A nanobody against the CRISPR-associated protein Csx3

The site on Csx3, a protein from Bacteroidota, posed a problem of mixed chemistry: leucines and a proline lay among lysines and glutamates, so a binder had to cover greasy surface while accommodating charges of both signs. The binder was a nanobody, in which a script made replacements round by round, always on the best design so far, called the parent. All structures and outcomes were computed, and none was confirmed by experiment.

Target sequence: MHFELKEDEKWVVIHFEGEGIILPEELRTISPPDLVKLKLSHKGVVLSGRGPVWLYSFLTHFYHPAAFIATFDTHLNKAVVTSSHVSGFSEGDILEL

Starting nanobody: QVQLVESGGGLVQAGGSLRLSCAASGSIANADVIGWYRQAPGKQRELVAAILSGGSTMYADSVKGRFTLSRDNAKNTVYLQMNSLKPEDTAVYYCNVVIDGDYWGQGTQVTVSS

Here is the predicted structure of the unmutated complex.
Amino acid sequence: MHFELKEDEKWVVIHFEGEGIILPEELRTISPPDLVKLKLSHKGVVLSGRGPVWLYSFLTHFYHPAAFIATFDTHLNKAVVTSSHVSGFSEGDILEL
Amino acid sequence: QVQLVESGGGLVQAGGSLRLSCAASGSIANADVIGWYRQAPGKQRELVAAILSGGSTMYADSVKGRFTLSRDNAKNTVYLQMNSLKPEDTAVYYCNVVIDGDYWGQGTQVTVSS
Repeated sequence: MHFELKEDEKWVVIHFEGEGIILPEELRTISPPDLVKLKLSHKGVVLSGRGPVWLYSFLTHFYHPAAFIATFDTHLNKAVVTSSHVSGFSEGDILEL
Repeated sequence: QVQLVESGGGLVQAGGSLRLSCAASGSIANADVIGWYRQAPGKQRELVAAILSGGSTMYADSVKGRFTLSRDNAKNTVYLQMNSLKPEDTAVYYCNVVIDGDYWGQGTQVTVSS
């Protein structure tokens, strides 16, 4: 599992990409970027990448402390906010990347 | 307590290369994060590159393919090789180590002229 970051003013895009099929047991060993240690914990997180629903569920829970969480929708070509702890961002909001 | 000293900054023409070094006063082998951040005048500090405790490396999208992070455990030193430099890379570059504490160097200036 490979992670790439693109920092924006109010969020960070975390793009994940694997070299093939990810297995469920790999959840025990993947190390998603730690936003506190990277000095990014004040920002929202936009999750982007090809993966199964349970990987997205895992990553959404992992990043629960972020200011807000959004997921990139390839059909919309935009990110959708799925949860937020801050004013100015609400579930269903659309973010232009 | 860990002290960090950056070196290798300077003035370089666009398209050129620089190698930044960060020498630590003690072992950084068990650090949770070893990274480089930069801050341009009038801008917020941004992550450039990091090594995580699992050995994975991460790069800002703006520097991927041009910058390479590495380390020499015997010398307690981390390096940032910067190739194909652009004027937009002009900034003060800071070394950061997160271990039992959060330690910063004083920064080294990188200036890329057109």

Numbering runs sequentially along each chain, without an antibody scheme. In the starting model, the target's Lys37 met the binder's Asp32 and Val33, and its Lys39 met Tyr37, Asn96, Asp102 and Trp104. Between these lysines, Leu38 lay against the binder's Tyr37, Leu47 and Met58. The framework residues Asp61 and Lys64 reached the target's strand from Glu4 to Lys6.

The first round, Val33 to Trp in CDR1, came out far worse than the parent in predicted binding. Valine had rested against the target's Lys37, whereas the tryptophan variant could not be placed reliably on the target. The large indole ring may simply have lacked room.

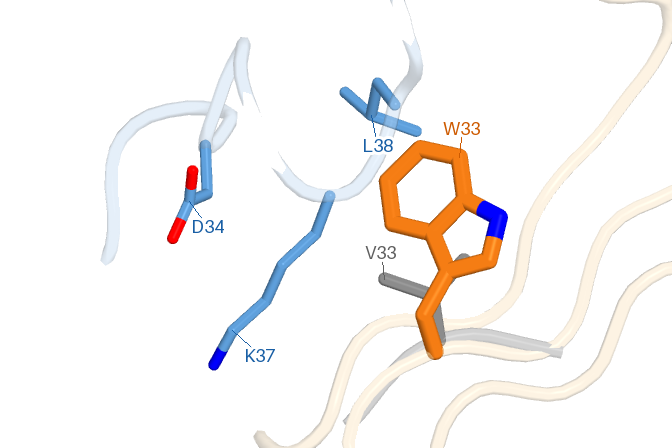
Val33 to Trp overlaid on the parent's pose near the target's Asp34, Lys37 and Leu38, with the old side chain gray, the new one orange and target residues blue. Dashes in these pictures mark polar contacts in a single prediction; the discussion ignores those that don't recur across predictions.

Val33 to Ile yielded a binder predicted to grip about as firmly as the parent. Isoleucine kept the contact with the target's Lys37 and also reached Leu38, while the binder's Leu47 picked up the target's Leu5. One extra carbon apparently fitted but brought no clear benefit, and valine stayed.

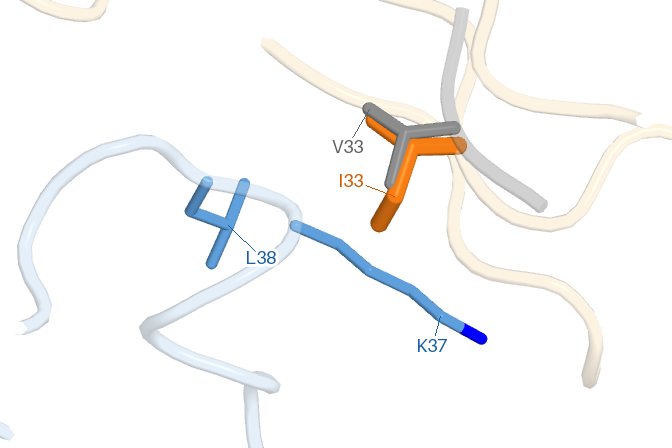
Val33 to Ile beside the target's Lys37 and Leu38.

With Asp32 to Ser, also in CDR1, predicted binding held steady. The salt bridge to the target's Lys37 became a hydrogen bond, and the side chain still lay against that lysine. A small polar partner therefore seemed sufficient here, though the parent kept its aspartate.

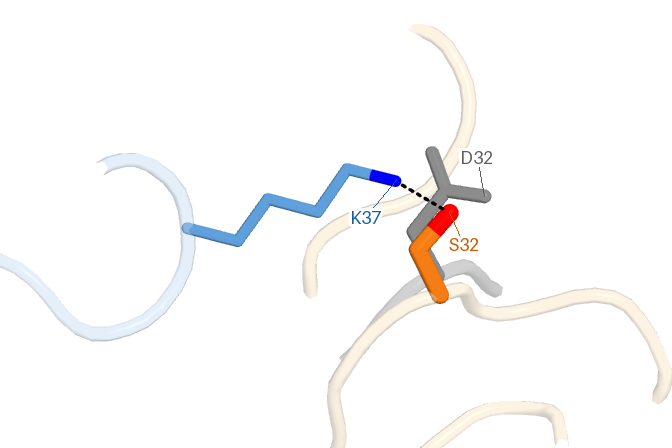
Asp32 to Ser beside the target's Lys37.

Asp102 to Met in CDR3 gave what was likely a far poorer binder than the parent. Aspartate had formed a salt bridge with the target's Lys39, and without it no dependable pose emerged. Methionine offers nothing to pair with a lysine's positive tip, which plausibly explained the loss.

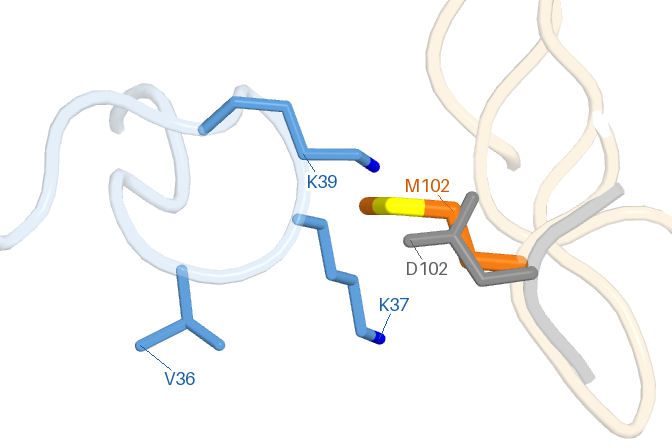
Asp102 to Met overlaid on the parent's pose near the target's Val36, Lys37 and Lys39.

The predicted effect of Asp102 to Gly was strongly detrimental. Again the partner for the target's Lys39 was gone, and the binder's position became uncertain. Since removing the side chain did as badly as enlarging it, the missing carboxylate was a likelier cause than crowding.

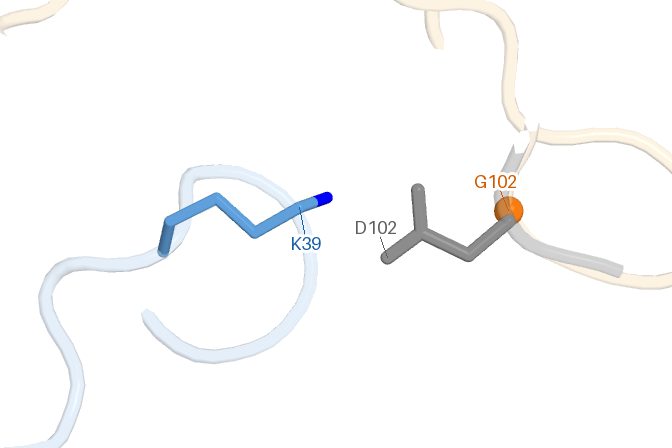
Asp102 to Gly overlaid on the parent's pose near the target's Lys39.

Leu52 to Ile, in CDR2, was evaluated next and gave a binder modelled as about as tight as the parent. Leucine had only grazed the target's Ser31, while isoleucine settled against Pro33 and Leu38, and the binder's Val98 came to touch Lys37. These contacts suited an aliphatic side chain but did not translate into a gain, so leucine remained.

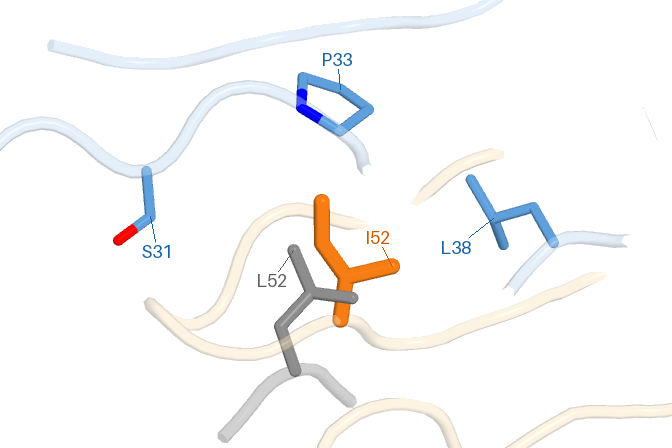
Leu52 to Ile near the target's Ser31, Pro33 and Leu38.

Met58 to His, also in CDR2, came out better than the parent in predicted binding. Methionine had spread across the target's Leu5, Pro33 and Leu38, and histidine kept only Leu5. However, the binder's Leu52 now covered Pro33 and Leu38, and Val33 also reached Leu38. This repacking may have outweighed the loss of two polar links, the backbone hydrogen bond from Asp61 to the target's Leu5 and the salt bridge from Lys64 to the target's Glu4. His58 was carried forward.

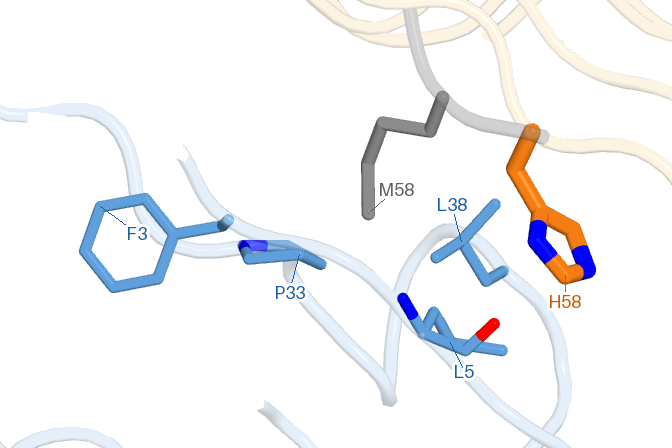
Met58 to His among the target's Phe3, Leu5, Pro33 and Leu38.

Ser53 to Glu yielded a binder expected to hold the target more firmly than the parent. This CDR2 serine had just brushed the target's Ser31, whereas the longer, negatively charged glutamate formed a salt bridge with Lys37. Giving that lysine another acidic partner alongside the binder's Asp32 was the likely source of the gain, and Glu53 joined the parent.

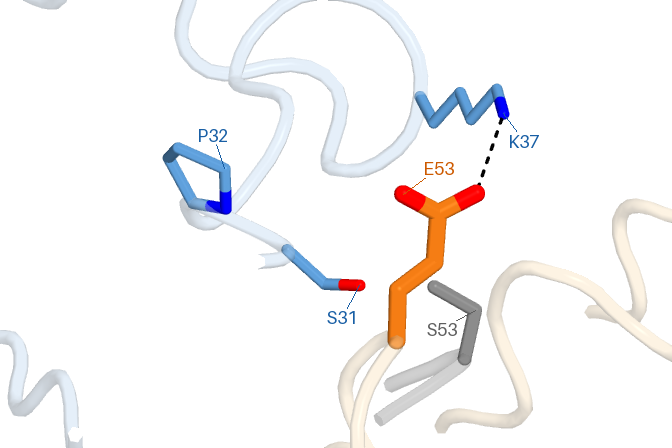
Ser53 to Glu near the target's Ser31, Pro32 and Lys37.

For Asp100 to Gly in CDR3, predicted binding was essentially unchanged. Neither residue made lasting contact with the target, so this acid, unlike Asp102, appeared dispensable. The parent was left as it was.

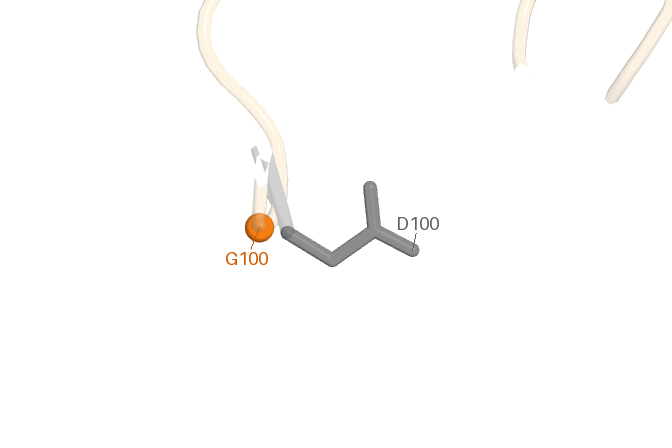
Asp100 to Gly, with no target residue close enough to be drawn.

Gly54 to Asp together with Asp102 to Glu made a likely poorer binder than the parent. The new Asp54 in CDR2 only skimmed the target's Ser31, and Glu102 kept the salt bridge to Lys39 while also lying against it. The pose shifted, though: Asp32 lost the target's Lys37, and Val33 lost Leu38. His58 reached the target's Pro33 and Leu47 made a backbone hydrogen bond to its Glu7, but the binder's Glu46 also came near Glu7, a pairing of like charges. Neither replacement was tried alone, so the decline could not be assigned to either.

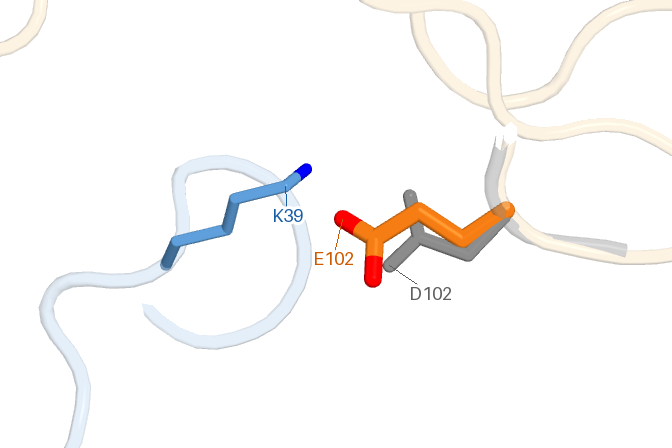
Asp102 to Glu beside the target's Lys39, with the parent overlaid on the new pose.

Val98 to Gln in CDR3 had a strongly unfavorable effect on predicted binding. Valine had lain against the target's Lys37, and glutamine instead hydrogen-bonded to that residue's backbone. The binder shifted much as in the previous round, with Asp32 leaving Lys37, Val33 leaving Leu38, and Glu46 approaching the target's Glu7. New contacts from Leu47 to Glu7 and Leu38 did not compensate. The longer polar side chain seemed to win its hydrogen bond at the expense of the CDR1 contacts.

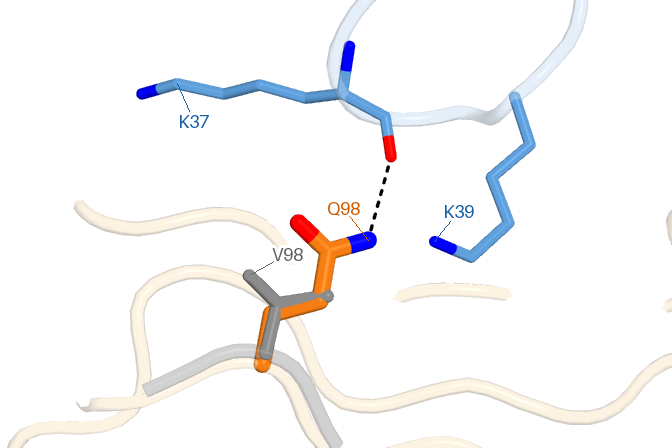
Val98 to Gln near the target's Lys37 and Lys39, with the parent overlaid on the new pose.

When Ala50 to Ser was evaluated, the result was a far looser binder than the parent by prediction. This CDR2 alanine had made only slight contact with the target's Leu38, yet the serine variant had no trustworthy pose. A hydroxyl may have been unwelcome beside the leucine, but so light a contact did not explain so large a loss.

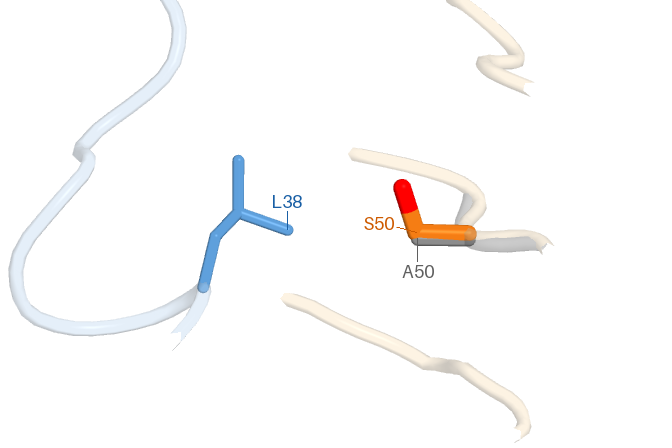
Ala50 to Ser overlaid on the parent's pose near the target's Leu38.

Asp102 to Asn was computed to bind worse than the parent. The salt bridge to the target's Lys39 disappeared, asparagine found no stable partner, and the binder adopted a different pose. Because asparagine has nearly the shape of aspartate without its charge, this round gave the clearest sign that the charge itself mattered.

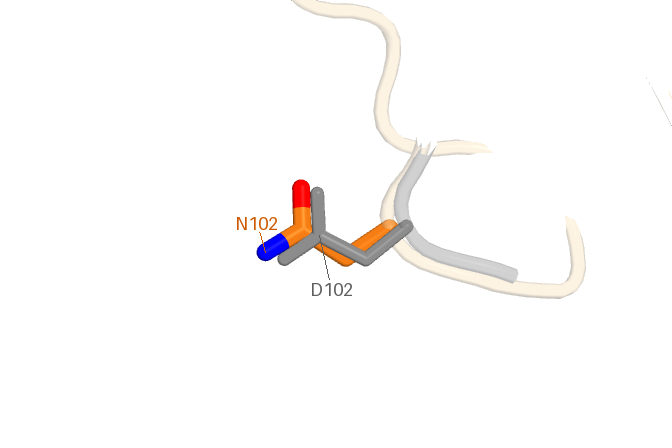
Asp102 to Asn, with the parent overlaid on the new pose and no target residue close enough to be drawn.

Asn96 to Ser in CDR3 produced a binder predicted to grip less firmly than the parent. Both side chains hydrogen-bonded to the target's Lys39, and the binder's Asp102 even gained packing against that lysine. The contacts did not account for the decline, although the shorter serine may have made its bond with poorer geometry.

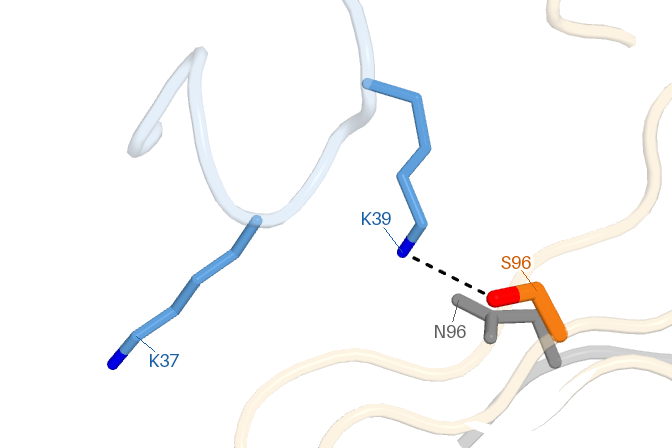
Asn96 to Ser near the target's Lys37 and Lys39.

With Thr57 to Ile and Asp100 to Gly together, predicted binding improved, and both were carried forward. Neither position held a persistent contact with the target before or after. Asp100 to Gly alone had been neutral on this same parent, which pointed to Ile57 in CDR2, either by itself or in combination with the glycine. An indirect effect on neighboring His58 was conceivable, but the contacts left the gain unexplained.

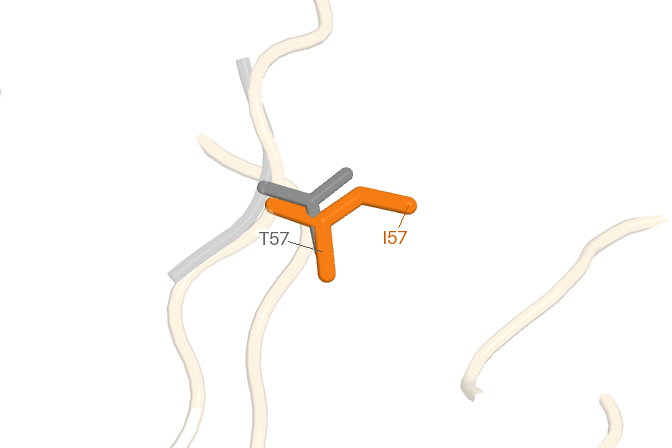
Thr57 to Ile, with no target residue close enough to be drawn.

Leu52 to Phe gave a likely weaker binder than the parent. By now leucine touched the target's Leu5, Pro33 and Leu38, and phenylalanine kept the first two but lost Leu38. Given that isoleucine had been tolerated earlier, a branched aliphatic shape probably fitted this patch better than a flat ring.

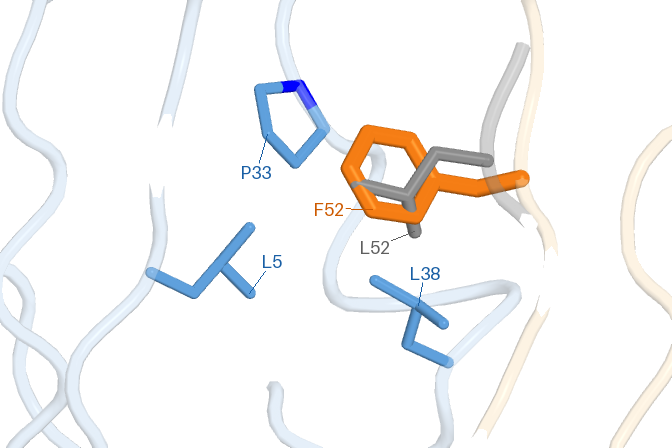
Leu52 to Phe among the target's Leu5, Pro33 and Leu38.

The best design overall carried Ser53 to Glu, Thr57 to Ile, Met58 to His and Asp100 to Gly. It was predicted to bind far better than the starting nanobody, with moderate confidence in the modelled interface. In that model, His58 both touched the target's Leu5 and hydrogen-bonded to its backbone, and Asp61 formed a salt bridge with the target's Lys6.

Final nanobody: QVQLVESGGGLVQAGGSLRLSCAASGSIANADVIGWYRQAPGKQRELVAAILEGGSIHYADSVKGRFTLSRDNAKNTVYLQMNSLKPEDTAVYYCNVVIGGDYWGQGTQVTVSS

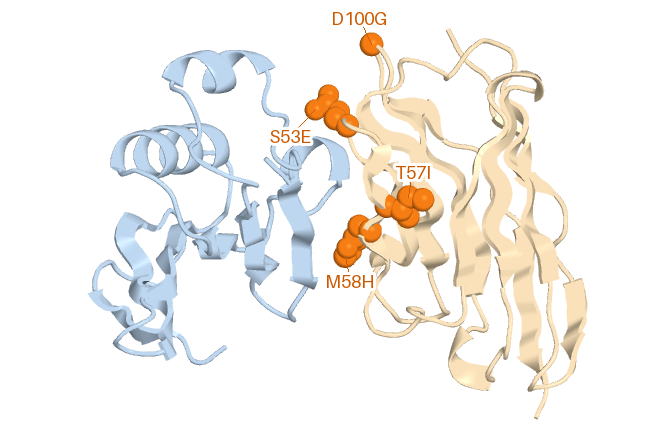
The final complex, with the target pale blue, the binder pale orange and the side chains that differ from the start as orange spheres.

The predictions favored a binder that paired both Lys37 and Lys39 of the target with acids and covered the hydrophobic patch of Leu5, Pro33 and Leu38. At Lys39, they called for Asp102, supported by a hydrogen bond from Asn96 and packing from Tyr37 and Trp104. At Lys37, they favored Glu53, a small polar residue such as aspartate or serine at binder position 32, and compact hydrophobic side chains at 33 and 98. Over the patch, they favored leucine at 52, where isoleucine had matched it in the starting design, along with histidine at 58 and alanine at 50. Ile57 and Gly100 were worth keeping as a pair, though their role remained unclear. The changes to avoid were an uncharged residue at 102, aromatic bulk at 33 or 52, polar replacements at 50 or 98, a shorter side chain at 96, and anything that shifted CDR1 away from the target's Lys37 and Leu38.